Client: The target is a nucleotidyltransferase domain-containing protein from Candidatus Kryptonia.

Target sequence: MRRIISSGSVKGFLIDREMVMEKLKDVSEMALNIFPEILEIRVFGSFAKGEETGLSDIDILILISSSDEKNPVERLKKYFYFFSENVDIAVDVIVVDLSEINNFKDIISSSVLITKRN

Starting minibinder: MKLEEFVDFALSKTPGYSDDAQIKVFRMAQRKYREVKASGEHDISDEELYQEMKPDIERVLAQ

The two are predicted to dock like this:
């Protein structure tokens, strides 16, 4: 008798990934309602490629229309705290406005869109 | 709230450094804070935690 020990770890990994991505989509849609300047939210890095290992951070890119805040750290903090409080896995956030988008073309082109503003 | 206070304390050491260096300090500070809180090490003060991070922060700022 062959037991398909479906690698419970592999299936468990896919279930955990699917749960994480579903949670990320829900939180990202909340972010659109709270932060009107957000245009798109994307995942990049190892999590976007399905190459995450262990407790890798989720790399999140937030595209915004504009910001009155000139200091990049101050722009980043509000989105970071929002995602950190609502997603159970560690996150890293980068914020890109429309004037900067060409500086991030490689990251954006390899990223996965989570949600966008209609 | 305590995370924000600790991060702001670490960032208070970064005036005059590049935007990239300040972002790196931000990321190190919040990661270290979360590691310590996840470990259950509840008695460490924010100053003690900063002193533990300080060599790594100085390394980033010296780049």
């Amino acid at each position: 008798m062959r037991r398909i020990i479906s690698s419970g770890s592999v299936k468990g990994f896919l279930i955990d990934r699917e749960m994480v991505m579903e949670k990320l989509k829900d939180v990202s849609e909340m972010a659109l309602n709270i932060f009107p300047e957000i245009l798109e939210i994307r995942v990049f890095g190892s999590f976007a490629k399905g190459e995450e290992t262990g407790l890798s951070d989720i790399d999140i890119l937030i595209l915004i229309s504009s910001s009155d805040e000139k200091n990049p750290v101050e722009r980043l903090k509000k989105y970071f705290y929002f995602f950190s409080e609502n997603v159970d896995i560690a996150v890293d956030v980068i914020v890109v406005d429309l004037s900067e988008i060409n500086n991030f073309k490689d990251i954006i082109s390899s990223s996965v869109l989570i949600t966008k503003r209609n | 709230m305590k995370l924000e206070e600790f991060v702001d304390f670490a960032l208070s050491k970064t005036p005059g450094y590049s935007d990239d260096a300040q972002i790196k300090v931000f990321r190190m500070a919040q990661r270290k804070y979360r590691e310590v809180k996840a470990s259950g090490e509840h008695d460490i003060s924010d100053e003690e935690l900063y002193q533990e991070m300080k060599p790594d922060i100085e390394r980033v700022l010296a780049q």

Consultant: All structures and binding effects discussed here are computed, not measured.

Client: The binder's Asp8 forms a salt bridge with target Lys77. What does D8N do?

Consultant: Predicted binding is about the same, so the parent stays. Asn8 hydrogen-bonds to Lys77, apparently an adequate substitute for the charge pair.

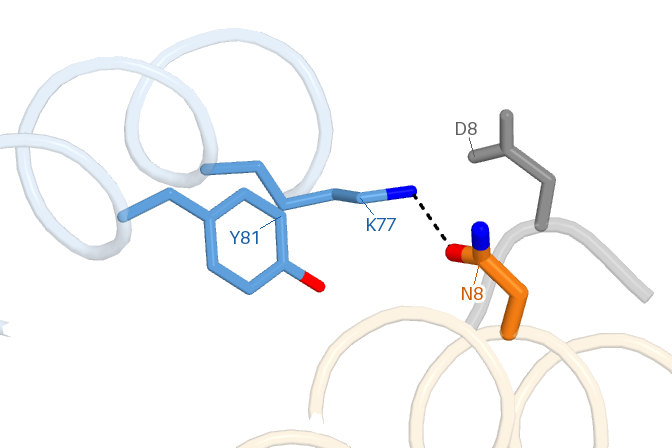
D8N beside Lys77 and Tyr81, with the old side chain gray, the new one orange and target residues blue. Throughout, dashed lines are the polar contacts of just the one model drawn; the description keeps to bonds found in a majority of the models.

Client: What about F26M? The binder's Phe26 rests against Leu76, Lys77 and Phe80 on a target helix.

Consultant: This mutant is predicted to bind far more tightly and becomes the parent. Met26 keeps those partners, but the binder shifts, bringing its Leu3 against target Ser84 and its Val7 against Phe80 and Tyr81. A flexible hydrophobic chain may let the helices settle better than a rigid ring does.

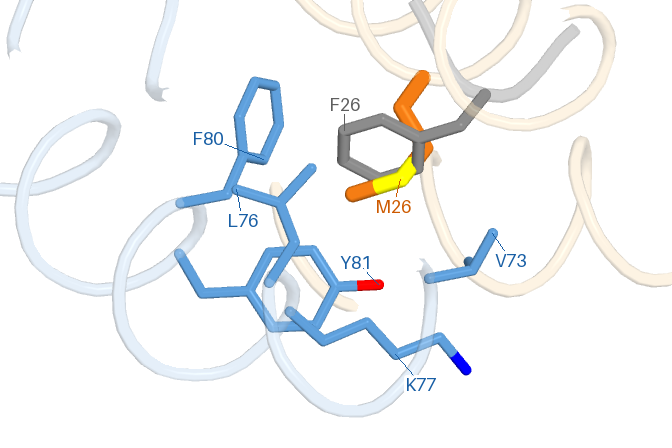
F26M with target Leu76, Lys77 and Phe80.

Client: And R27N with D46L? Binder Arg27 pairs with target Asp92, while Asp46, in the binder's third helix, has no lasting target contact.

Consultant: The mutant is expected to be a stronger binder, and both mutations carry forward. Asn27 hydrogen-bonds to Asp92 and Leu46 stays off the interface, but their contributions cannot be separated.

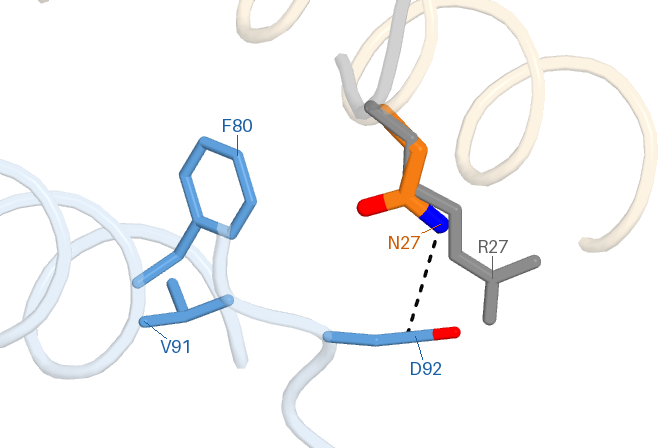
R27N near target Phe80, Val91 and Asp92.

Client: Binder Gln30 touches target Phe80 and Ala90 and hydrogen-bonds to the Val91 backbone. How does Q30E fare?

Consultant: It is predicted to bind more weakly. Glu30 keeps those contacts and adds a hydrogen bond to target Ser84, so the cost may lie in partly burying a negative charge.

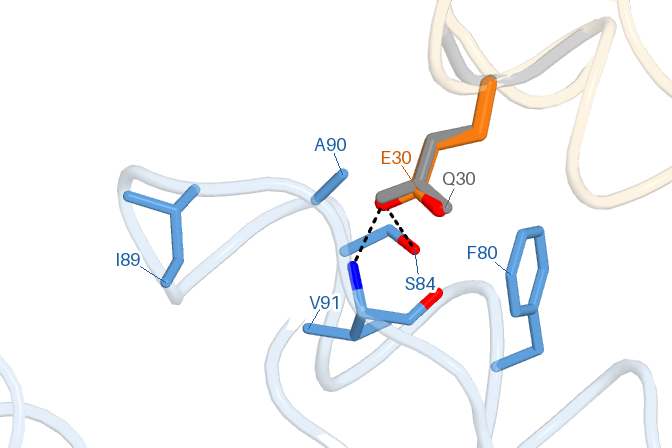
Q30E among target Phe80, Ser84, Ala90 and Val91.

Client: What of D8E with R34K? Binder Asp8 engages target Lys77 and Tyr81, while binder Arg34 hydrogen-bonds to the target backbone at Ser84, Val87 and Ile89.

Consultant: Tighter binding is predicted, making this the parent. Glu8 and Lys34 preserve those interactions, and Lys34 now leans on target Asp88 instead of Ile89 and Ala90. Binder Asn27 loses its hydrogen bond. Either new side chain may fit better, but neither is assessed alone.

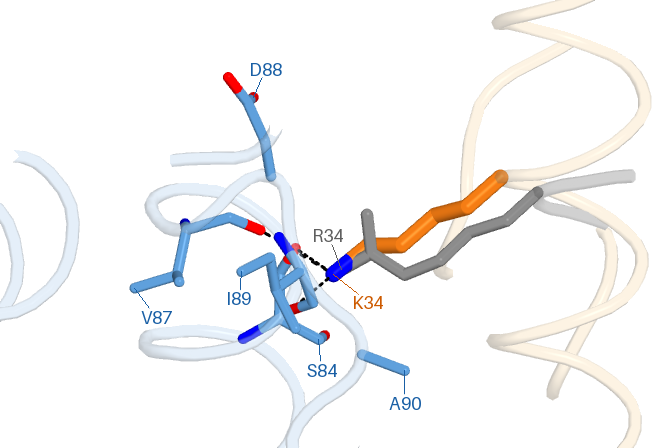
R34K beside target Ser84, Val87, Asp88 and Ile89.

Client: Consider E4L with Q30V. Binder Glu4 lies against target Tyr81, near the like-charged Glu85, and binder Gln30 bonds to the target's Val91 backbone.

Consultant: This is expected to be a far weaker binder, and no reliable bound arrangement emerges. Valine's side chain cannot make glutamine's hydrogen bond, a plausible cause, though E4L may contribute.

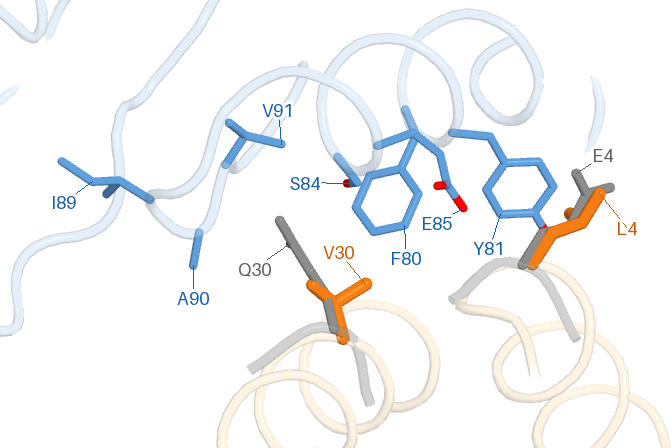
Q30V and E4L with target Phe80, Tyr81, Glu85 and Val91.

Client: And D19A with I23V? Binder Asp19 meets target Pro72 and Val73, and binder Ile23 meets Val73 and Leu76.

Consultant: Predicted binding hardly moves, so the parent stays. Ala19 only grazes its partners and Val23 keeps just Leu76, suggesting that this edge tolerates smaller side chains.

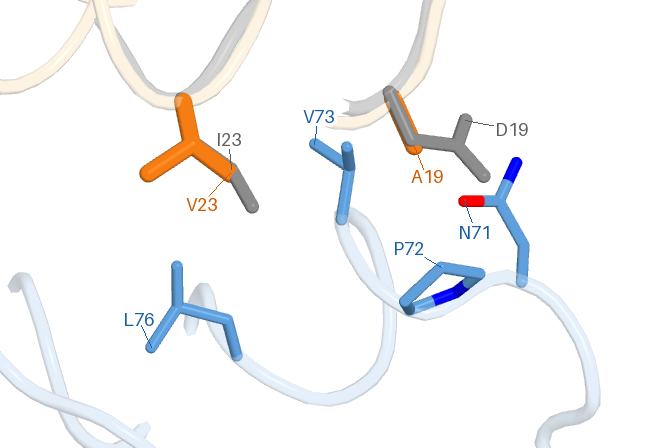
D19A and I23V near target Pro72, Val73 and Leu76.

Client: What about E4R with A21Q? Binder Glu4 sits by target Tyr81 and Glu85, while binder Ala21 has no regular target partner.

Consultant: Expected affinity is similar, and neither mutation is kept. Arg4 forms a salt bridge with Glu85, but binder Leu3 leaves Tyr81, perhaps offsetting the gain. Gln21 stays off the target.

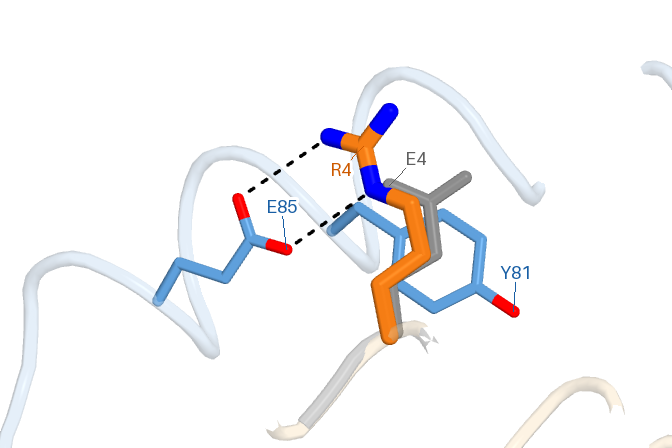
E4R beside target Tyr81 and Glu85.

Client: And E4R alone, replacing that same acid near target Glu85?

Consultant: Again, predicted binding matches the parent's. The same exchange of contacts appears, so A21Q was probably not masking a benefit.

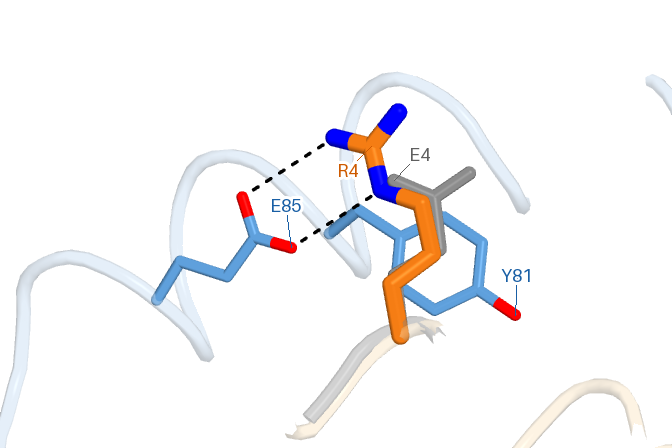
E4R with target Tyr81 and Glu85.

Client: Suppose E4R comes with I57V, at a position in the binder's third helix that lacks steady target contact.

Consultant: No real change in binding is predicted, and the parent stands. Arg4 again pairs with target Glu85, while Val57 remains outside the interface.

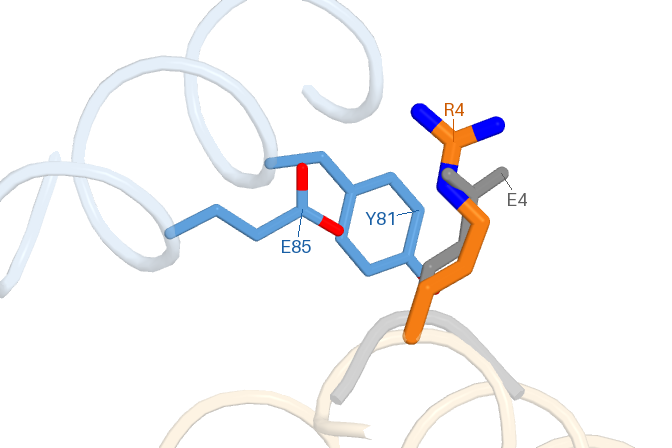
E4R near target Tyr81 and Glu85.

Client: How about E8H with L11F? Binder Glu8 has a salt bridge to target Lys77 and a hydrogen bond to Tyr81, and binder Leu11 brushes both.

Consultant: The mutant is predicted to bind far more weakly. His8 holds neither partner, and Phe11 only skims Lys77. Losing the polar links is a likely cause, though the bulkier Phe11 could also matter.

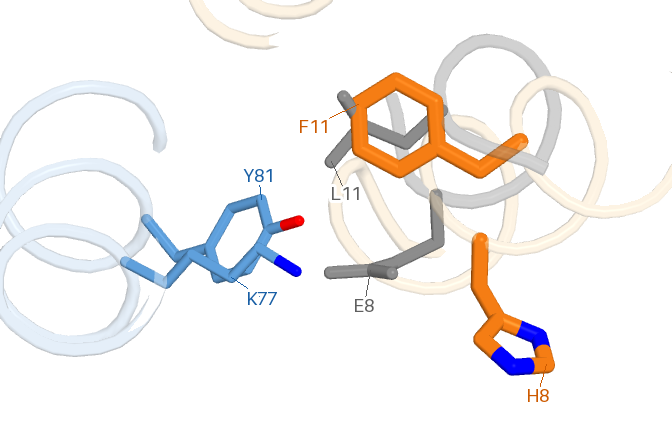
E8H and L11F with target Lys77 and Tyr81.

Client: What happens when E4R, beside target Glu85, accompanies M26Q? Binder Met26 nestles against target Leu76 and Phe80.

Consultant: A much weaker binder is expected. Gln26 retains only Phe80, Arg4 makes no salt bridge, and binder Glu8 loses its own to target Lys77. Since E4R alone is neutral, the likely problem is a polar amide on a hydrophobic patch.

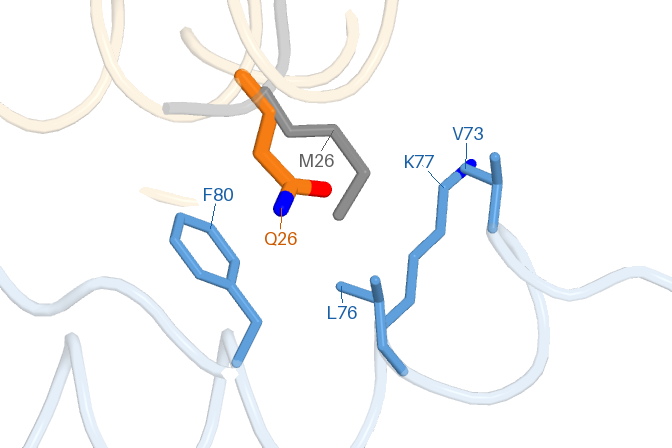
M26Q beside target Leu76, Lys77 and Phe80.

Client: And E8W with N27Y? Binder Glu8 holds target Lys77 and Tyr81, whereas binder Asn27 scarcely reaches Phe80, Val91 and Asp92.

Consultant: Predicted binding is far weaker. Tyr27 lies against Phe80 and Asp92 and hydrogen-bonds to the target's Val93 backbone, but Trp8 finds no stable partner. The loss at position 8 may outweigh those additions.

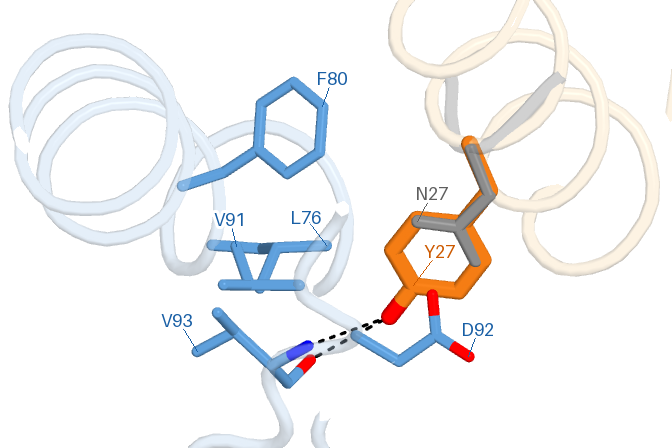
N27Y among target Phe80, Asp92 and Val93.

Client: Binder Lys34 bonds to the target backbone at Ser84, Val87 and Ile89, where a helix gives way to a loop. What does K34H do?

Consultant: It is predicted to bind more weakly. His34 touches the loop and bonds to Ser84, but loses the Val87 and Ile89 bonds. Lysine and arginine probably suit these backbone oxygens through their reach and positive charge.

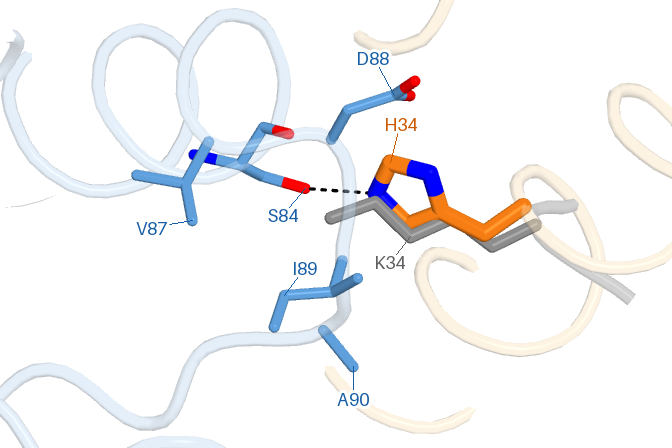
K34H with target Ser84, Val87, Asp88 and Ile89.

Client: What about V7A with Q30Y? Binder Val7 contacts target Phe80 and Tyr81, and binder Gln30 spans Phe80, Ser84, Ala90 and Val91.

Consultant: This mutant is expected to be a far weaker binder. Both positions lose Phe80, and Tyr30, now against Ser84, Ile89 and Ala90, lacks the Val91 backbone bond. Either mutation could be responsible.

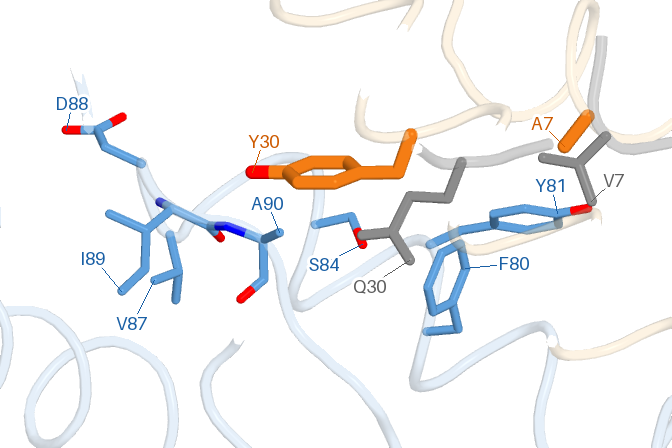
Q30Y and V7A near target Phe80, Tyr81, Ser84 and Ala90.

Client: And L3V with V7N? Binder Leu3 touches target Tyr81, Ser84 and Glu85, while Val7 covers Phe80 and Tyr81.

Consultant: Weaker binding is predicted. Val3 gains a backbone hydrogen bond to Glu85 but loses Tyr81, and Asn7 loses Phe80. Poorer hydrophobic cover of those rings may explain it.

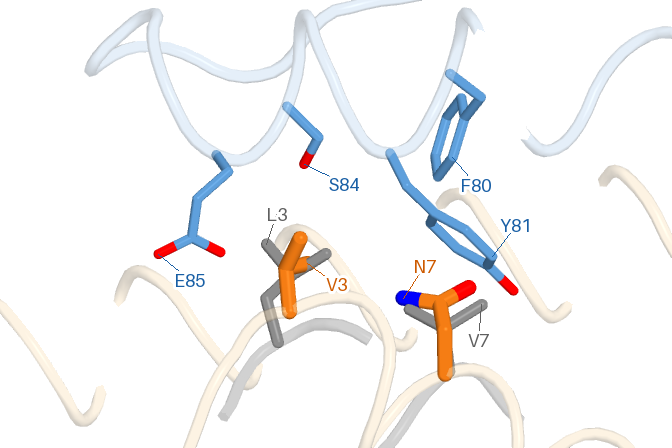
L3V and V7N with target Phe80, Tyr81, Ser84 and Glu85.

Client: How does I23L with R31F fare? Binder Ile23 rests on target Val73 and Leu76, and binder Arg31 forms a salt bridge with Asp57.

Consultant: It is expected to be a weaker binder. Leu23 keeps both partners, whereas Phe31 merely grazes target Ala90. The missing salt bridge is a reasonable suspect, though its effect is not isolated.

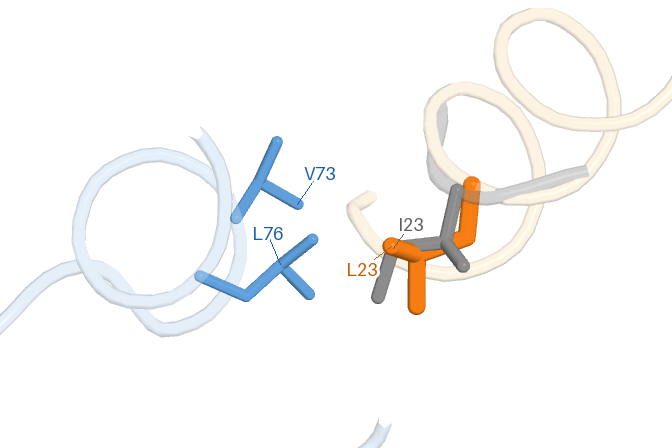
I23L beside target Val73 and Leu76.

Client: What of A21Q with L61G? Neither binder residue consistently touches the target.

Consultant: Predicted binding is essentially unchanged, and the parent stays. The replacements also lie off the interface, which probably explains it.

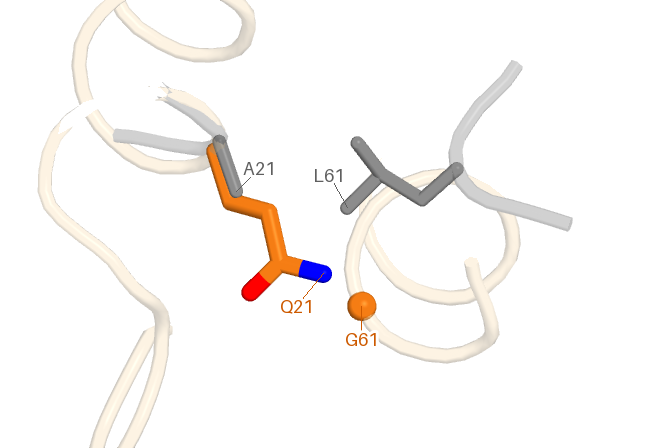
A21Q and L61G, with no target residue near enough to draw.

Client: Which design comes out best overall?

Consultant: The one carrying D8E, F26M, R27N, R34K and D46L, which is predicted to bind far more tightly than the starting design.

Its sequence: MKLEEFVEFALSKTPGYSDDAQIKVMNMAQRKYKEVKASGEHDISLEELYQEMKPDIERVLAQ

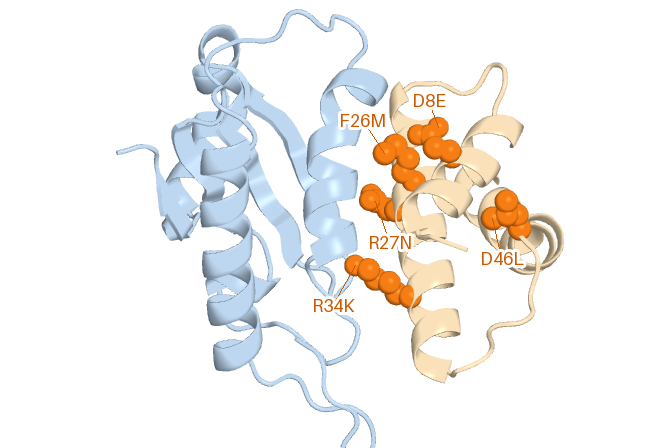
The final complex, with the target pale blue, the binder pale orange and side chains that differ from the start as orange spheres.

Client: So what does this target want from a binder?

Consultant: The predictions favor hydrophobic cover for target Leu76, Phe80 and Tyr81. The clearest case is flexible methionine at binder position 26, with Leu3 and Val7 supported by paired mutations.

Around that patch, they favor neutral Gln30 bonding to the target's Val91 backbone, and a long, positive side chain at 34 for the backbone of Ser84, Val87 and Ile89. Binder position 8 appears to need an acid or amide that reaches target Lys77, and binder Arg31 is probably worth keeping opposite Asp57.

They disfavor glutamine at 26, glutamate at 30 and histidine at 34. Paired mutations also caution against aromatic rings at 8 and valine or tyrosine at 30. Adding a salt bridge at 4, or trimming 19 and 23, makes little predicted difference.